# Recognition of a bacterial UPF0311 protein by a minibinder

The target was the bacterial UPF0311 protein SAMN02745775_1011034.

Target sequence: MENDMLSARPGATPAIRFVAEVRAAVGAPVSLGAGPNGERRVIAILGGTIEGPGLRGEVLPGGADFQLIRPDGVAEIEARYTLCLDDGALVQVTNRGLRHASPDDMARLLRGEPVPPERVYFRTTPVFEAVAAPHLWLTRSLFLGYGERRPDSVLIRIYAV

Starting binder: MEELRREVIRRIRALLRDPYTAGYEKAFLRGVLEKVKKAESEKELRMKLRIAQFFEAVAAARR

Backbone model:
Amino acid sequence: MENDMLSARPGATPAIRFVAEVRAAVGAPVSLGAGPNGERRVIAILGGTIEGPGLRGEVLPGGADFQLIRPDGVAEIEARYTLCLDDGALVQVTNRGLRHASPDDMARLLRGEPVPPERVYFRTTPVFEAVAAPHLWLTRSLFLGYGERRPDSVLIRIYAV
Amino acid sequence: MEELRREVIRRIRALLRDPYTAGYEKAFLRGVLEKVKKAESEKELRMKLRIAQFFEAVAAARR
């Protein structure tokens, strides 16, 4: 009895498709200081856009990244915010992820200096809450985000898996 | 379409004068106002109306 065909399918690499890019303006981090698990930082989301074949609209201000800088230097990202899509539907986003680079490059990022994106690991797993029928597919899919941190903004390219 | 545009502009301008609308929200809403003035469809105007209504609810919750 041979079951190797089942173990070989699907292929080793999952298919992904581009959904949209978020461009968010962010405020200066407010630090709570260092605690037992690292440094907690709150970074306000000041507004922005989402554009792409799967989603189009505005990022509403009032959200934040509740970021933890771990003792090993890894930033744990937990951003929460609301989108208003082109049809007027509101969608809530919770976007968790990891950002890290060499100590020198992380220091540059923390000072607000540009670092080439290829030198920074910035990956996220956004989750959406939607209620309007055209957008319910967001609640039935998993997503990956590829992030880029700029001095006063964040870009996240979102892919469906 | 022009009646809807005027209504959305009126609502956003009221938010810009509202002491319960935060400064960074006003900065965002000033950008929205310029898009409303240039909007070319009722769909876009209704989307901007939804944004105004969202911030009206936020301001009301602060009173």
């Amino acid at each position: 009895m041979e079951n190797d065909m089942l173990s070989a399918r699907p292929g080793a690499t999952p298919a992904i498709r581009f959904v949209a890019e978020v461009r968010a303006a962010v405020g200066a981090p407010v630090s709570l200081g260092a605690g037992p698990n690292g440094e907690r930082r709150v970074i306000a989301i000041l507004g922005g856009t989402i554009e792409g074949p799967g989603l189009r609209g505005e990022v509403l201000p009032g959200g934040a990244d509740f970021q933890l800088i771990r003792p090993d230097g890894v930033a744990e990202i937990e951003a929460r915010y609301t989108l208003c899509l082109d049809d007027g539907a509101l969608v809530q986003v919770t976007n968790r992820g990891l950002r890290h680079a060499s100590p020198d490059d992380m220091a540059r990022l923390l000072r607000g200096e540009p670092v080439p994106p290829e030198r920074v690991y910035f990956r996220t797993t956004p989750v959406f809450e939607a209620v309007a029928a055209p957008h319910l597919w967001l609640t039935r899919s998993l997503f990956l985000g590829y992030g880029e941190r700029r001095p006063d903004s964040v870009l996240i390219r979102i892919y469906a898996v | 379409m022009e009646e809807l545009r005027r209504e959305v502009i009126r609502r956003i301008r009221a938010l810009l004068r509202d002491p319960y609308t935060a400064g960074y929200e006003k900065a965002f809403l000033r950008g929205v106002l310029e898009k409303v003035k240039k909007a070319e469809s009722e769909k876009e105007l209704r989307m901007k109306l939804r944004i105004a209504q969202f911030f009206e609810a936020v301001a009301a919750a602060r009173r």

All structures and binding outcomes here were computed, and none was tested by experiment.

## Helices 2 and 3 against the target's strands

The first mutant, Y24L+R50M+F55Y, was compared with the starting binder, which served as the reference until a mutant surpassed it. Y24, on the binder's helix 2, had rested against target L46, P61 and G62. On helix 3, R50 had lain against target G88 and L90 and hydrogen-bonded to the G88 backbone, while F55 had covered target L60 and P61. With these mutations, predicted binding weakened sharply. No reliable bound arrangement emerged, so the loss could not be traced to any one change.

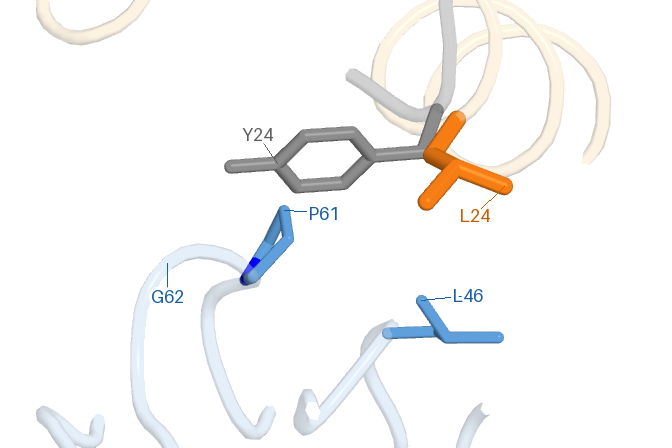
Y24L beside target L46, P61 and G62, with the old side chain in gray, the new one in orange and the target's residues in blue. In every panel, a dashed line is a polar contact in that particular model; some don't hold up in repeat predictions, and the text doesn't count them.

I51V shortened a helix 3 residue that had been seated against target E58, L60 and C84. The predicted affinity fell far below that of the reference. Valine still reached L60 and C84 but no longer met E58. Since it is only one carbon smaller than isoleucine, the result suggested a closely fitted site that needed the larger side chain to fill it.

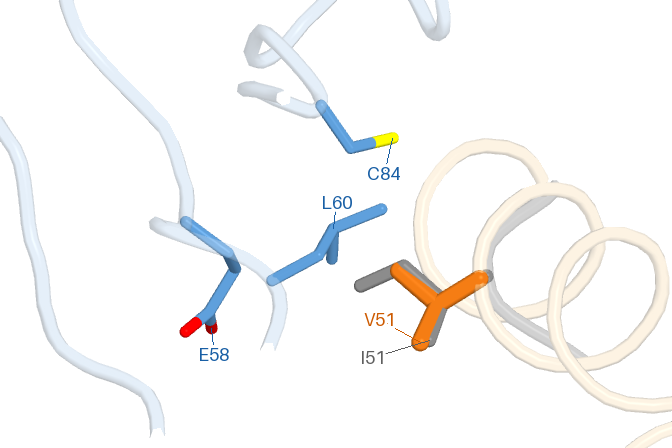
I51V with target E58, L60 and C84.

F28L replaced a helix 2 ring that had lain across target G47, L60 and P61. After this mutation, the computed affinity was much lower, and the binder could not be placed with confidence. Glycine and proline offer surfaces that a flat ring can cover closely, and the smaller, branched leucine probably matched them less well.

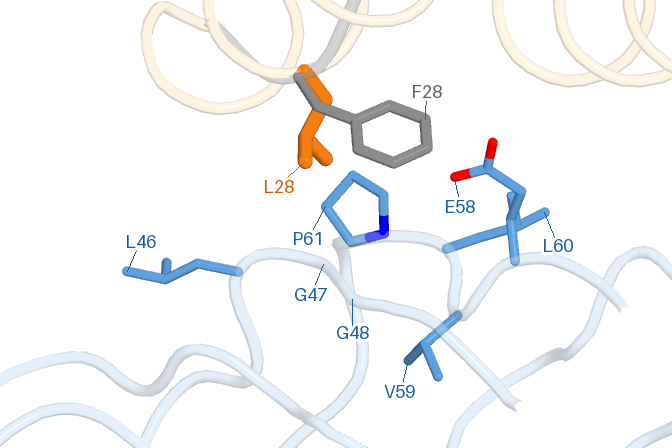
F28L, overlaid on the reference pose, with target L46, G47, E58, L60, P61 and their neighbors.

K35N altered a helix 2 lysine that had formed a salt bridge with target E58. In this mutant, predicted recognition of the target was far poorer. Asparagine made no lasting contact with the target. The loss of a long, positive side chain near the glutamate plausibly mattered, although the broken bridge need not have been the whole cause.

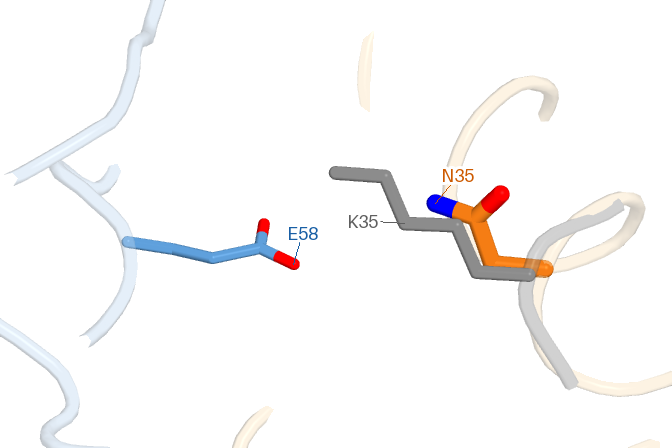
K35N and target E58.

## The surface around target L60 and P61

F54Y added a hydroxyl to a helix 3 ring that had packed against target L60 and L90. With F54Y, modelled binding improved, and this mutant became the reference. Tyrosine kept the same leucine partners, so the contacts did not account for the gain. One possibility was that it preserved the nonpolar packing while presenting a more polar tip to water.

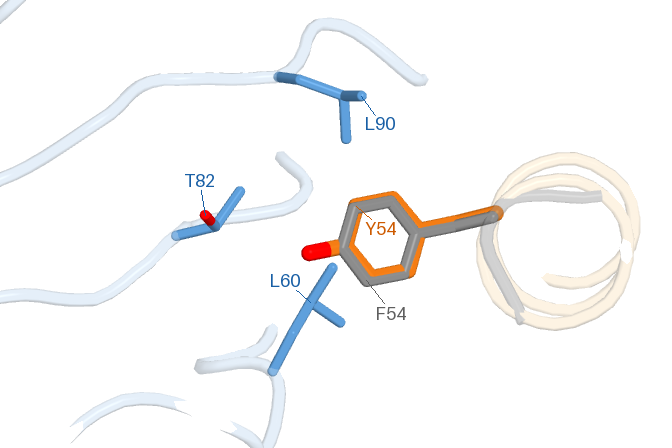
F54Y among target L60, T82 and L90.

Y24L was next made alone, replacing the ring that had touched target L46, P61 and G62. The predicted affinity diminished relative to the reference. Leucine retained L46 and P61 but lost G62. Elsewhere, binder I51 drew away from target E58 and binder F55 from target L60, which hinted that the tyrosine helped to seat helix 3 as well as its own helix.

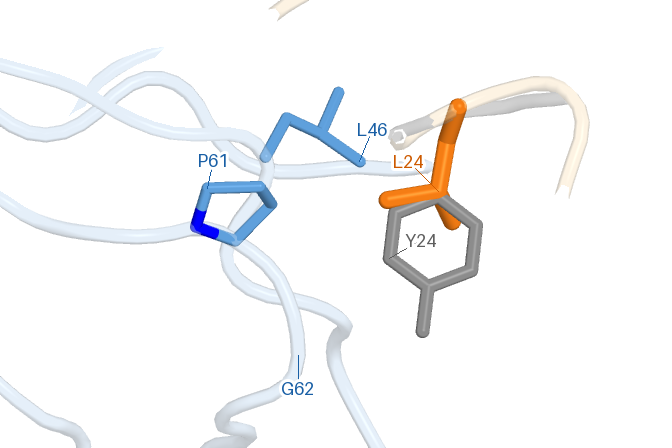
Y24L, as a single mutation, with target L46, P61 and G62.

E40K+R50Y+F55L combined a loop mutation with two on helix 3. E40 had made no regular target contact, R50 had touched target C84 and G88 and hydrogen-bonded to the G88 backbone, and F55 had lain on target L60 and P61. After these mutations, the expected affinity was lower. Y50 leaned on target D87 and G88 without the hydrogen bond, and neither K40 nor L55 engaged the target. Binder Y24 also lost target L46, and binder F28 lost target L60. Replacing the arginine may have contributed, but its effect was not isolated.

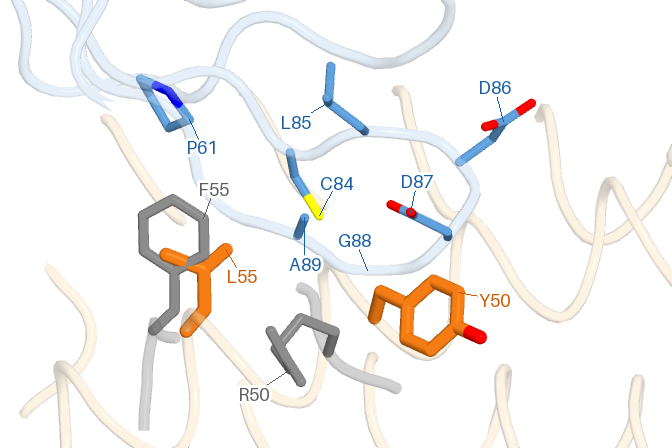
R50Y and F55L with target P61 and the stretch from C84 to A89.

K48D+Y54W+F55L changed three helix 3 residues. K48 had been paired with target E58 in a salt bridge, Y54 had contacted target L60 and L90, and F55 had contacted target L60 and P61. In this mutant, computed recognition was much poorer, and no dependable complex was obtained. Aspartate might have repelled the glutamate that lysine had attracted, or tryptophan might have been too bulky for the leucine patch. The combination left both explanations open.

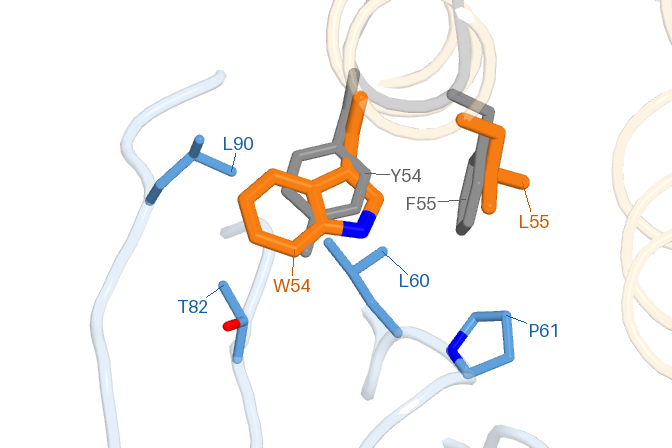
Y54W and F55L with target L60, P61, T82 and L90.

In R13E+F55L+V58K, only F55 had been a steady part of the interface, against target L60 and P61. Binder R13, on helix 1, and V58, on helix 3, had stood clear. With this combination, predicted binding improved, and all three mutations passed into the new reference. E13 and L55 had no persistent target partners, K58 just grazed target P61 and G62, and binder Y24 lost target L46. These contacts did not explain the gain. The mutant did show that the ring at position 55 was dispensable in this setting, so F55L was unlikely to be the sole cause of the earlier losses.

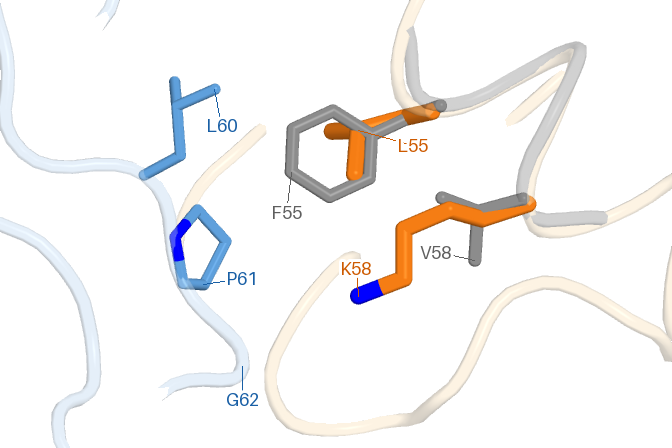
F55L and V58K near target L60, P61 and G62.

## The acidic patch and the rim beside P61

Y24F+K43R+M47K involved both contacting helices. Y24 had rested on target P61 and G62, K43 on target D86, and M47 on target G57, E58, C84 and D86. The modelled affinity dropped far below that of the reference. F24 kept the tyrosine's partners and added L46, while R43 only brushed D86 and D87. K47 touched C84 and formed a salt bridge with D86, but gave up G57 and E58. Binder K35 lost its bridge to target E58, and binder Y54 left target L90. The new ion pair apparently failed to repay the lost interactions, though no single mutation could be blamed.

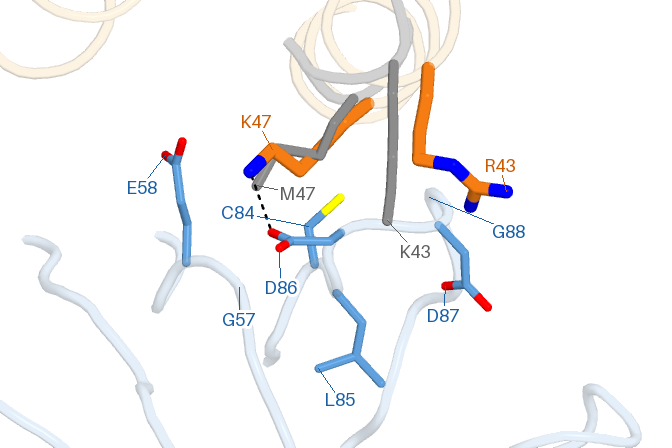
M47K and K43R with target G57, E58 and the stretch from C84 to G88.

K58I replaced the binder lysine that had lightly touched target P61 and G62. After K58I, the predicted affinity was lower. Isoleucine held no steady target contact, although binder Y24 regained target L46. A long, charged side chain may have suited this largely exposed position better than a branched, nonpolar one, which would also fit the earlier gain in the mutant containing V58K.

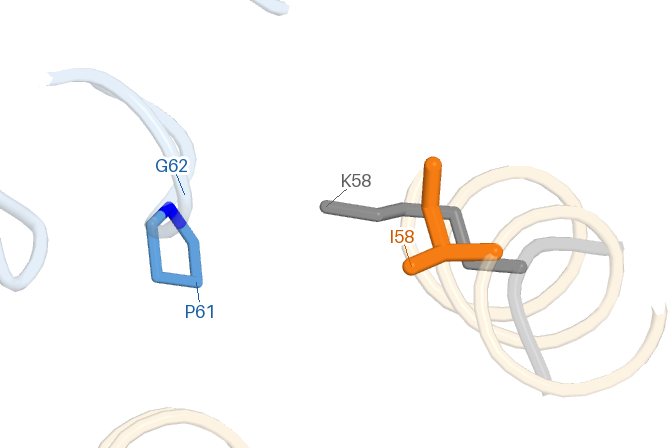
K58I near target P61 and G62.

V32E introduced an acid on helix 2, where valine had made only glancing contact with target E58. In the V32E mutant, computed recognition was better, and it became the reference. The new glutamate lay close to the like charge of E58. Binder K35 lost its salt bridge to that residue, binder F28 lost target L60, and binder M47 lost target C84. The contacts offered no explanation for the improvement. Glutamate favors a helix more than valine does, so the benefit may have arisen within the binder.

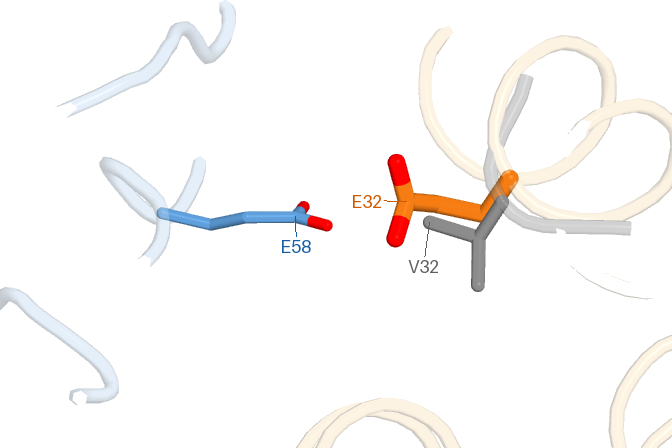
V32E and target E58.

E25A trimmed a helix 2 glutamate that had scarcely touched target P61. With E25A, predicted binding weakened. Alanine kept the same faint contact, and binder Y54 gained one with target T82. Nothing in these contacts accounted for the decline, so the glutamate may have acted indirectly, through its charge.

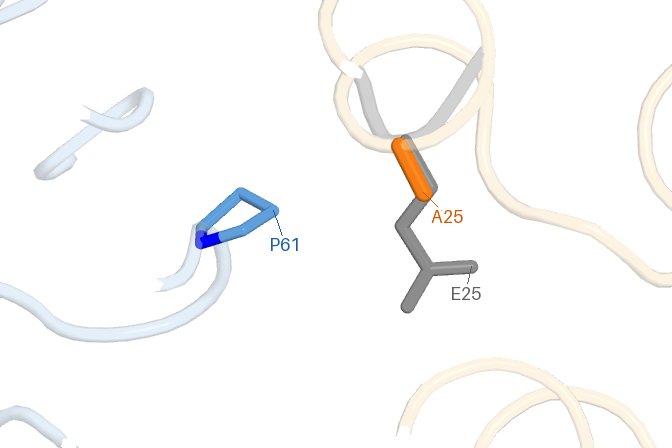
E25A beside target P61.

## Binder positions 47 and 35, around target E58

M47Y placed a ring where the helix 3 methionine had nestled against target E58, L85 and D86. The expected affinity was greatly diminished relative to the reference, and the complex had no well-defined geometry. Methionine can bend to follow an uneven surface, whereas the broad, rigid tyrosine probably could not.

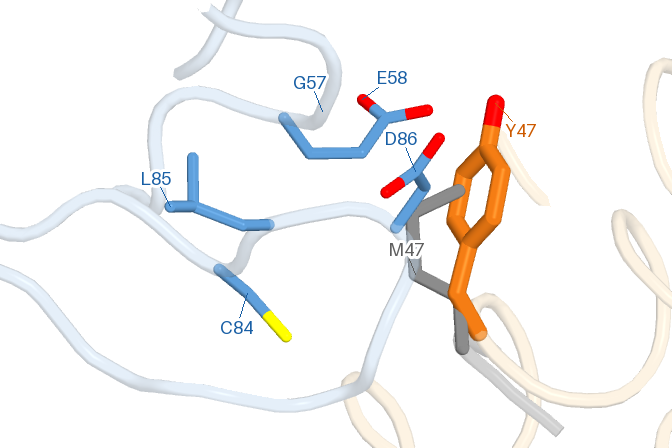
M47Y with target G57, E58, C84, L85 and D86.

K35Q changed a lysine that by now made only marginal contact with target E58. After K35Q, the predicted affinity was far lower, with no trustworthy placement of the binder. Because the reference already lacked this salt bridge, its loss could not be the reason. Glutamine and asparagine both removed a positive charge, which may have been needed near target E58 and, here, near binder E32 as well.

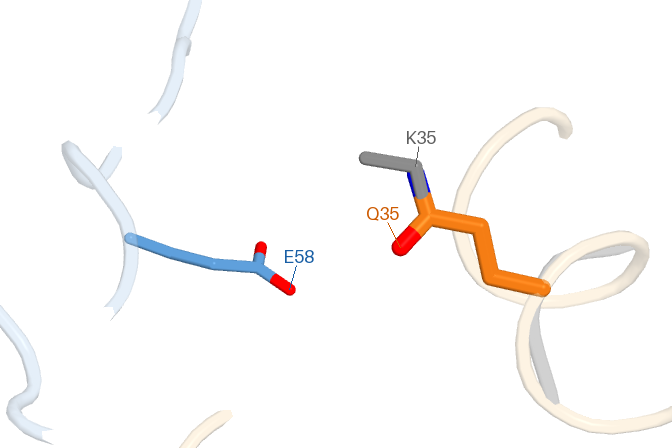
K35Q, overlaid on the reference pose, with target E58.

M47N substituted a short amide for the methionine lying against target E58, L85 and D86. In this mutant, modelled recognition was much poorer. Asparagine reached only D86. Binder K35 recovered its salt bridge with target E58, while binder K43 lost the one it had formed with target D86. The short, polar side chain seemed unable to span the surface that methionine had covered.

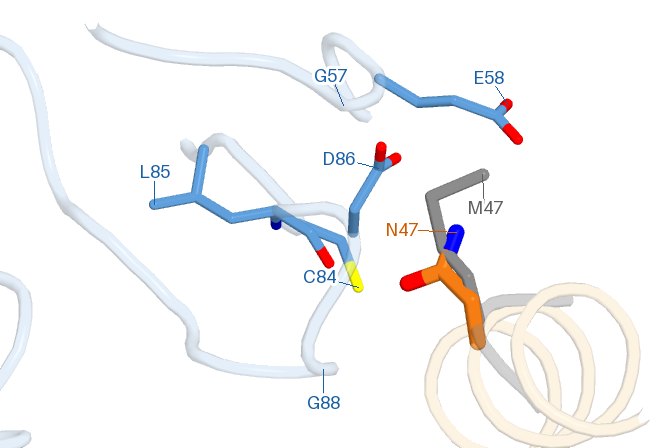
M47N with target G57, E58, C84, L85, D86 and G88.

M47D put an acid in place of the same methionine, between target E58, L85 and D86. With M47D, predicted binding weakened severely, and no credible bound structure resulted. Aspartate shared the short reach of asparagine and probably added repulsion from the target's acidic side chains.

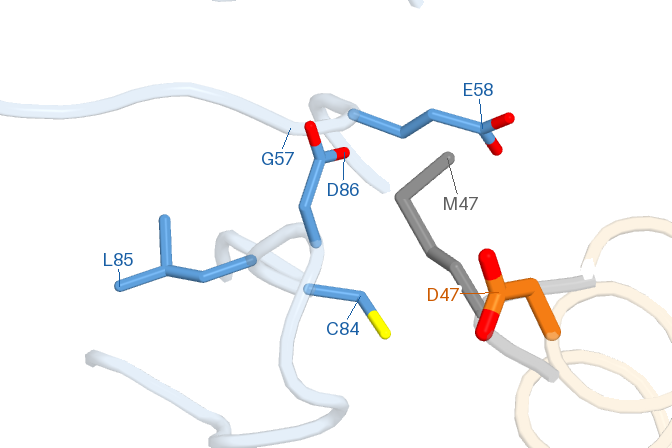
M47D with target G57, E58, C84, L85 and D86.

## The interface as a whole

The best design was the reference established by V32E, which carried R13E+V32E+F54Y+F55L+V58K relative to the start. Its interface was modelled with confidence, and its predicted binding was far better than that of the starting binder.

Final binder: MEELRREVIRRIEALLRDPYTAGYEKAFLRGELEKVKKAESEKELRMKLRIAQYLEAKAAARR

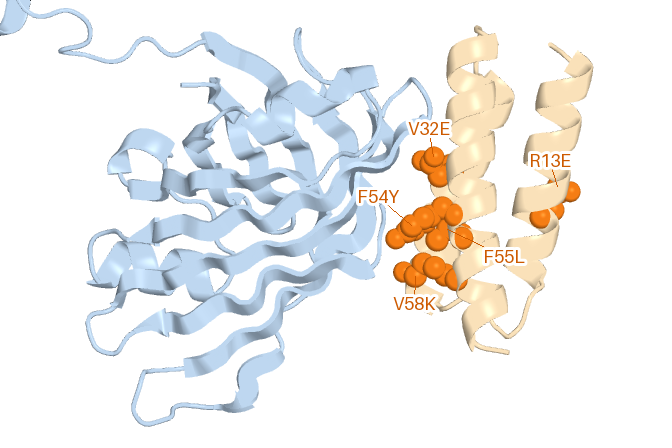
The final complex, with the target in pale blue, the binder in pale orange and the side chains that differ from the start as orange spheres.

The predictions favored a closely fitted nonpolar center. Binder Y24 and F28 supplied flat rings for target P61 and the nearby glycines, I51 filled the space against target E58, L60 and C84, and tyrosine outperformed phenylalanine at binder position 54, over target L60 and L90. Binder position 47 called for the long, flexible, uncharged methionine against target E58, L85 and D86.

Around this center, the predictions favored positive side chains. Binder K48 paired with target E58, K43 paired with target D86, and R50 lay along target C84, G88 and L90, although these were only ever mutated in combinations. Lysine was preferred at binder positions 35 and 58, and glutamate at 25 and 32, for reasons that direct contacts did not fully reveal. The changes to avoid, by these predictions, were smaller side chains at binder positions 24, 28 and 51, neutral amides at 35, and rigid or short polar residues at 47.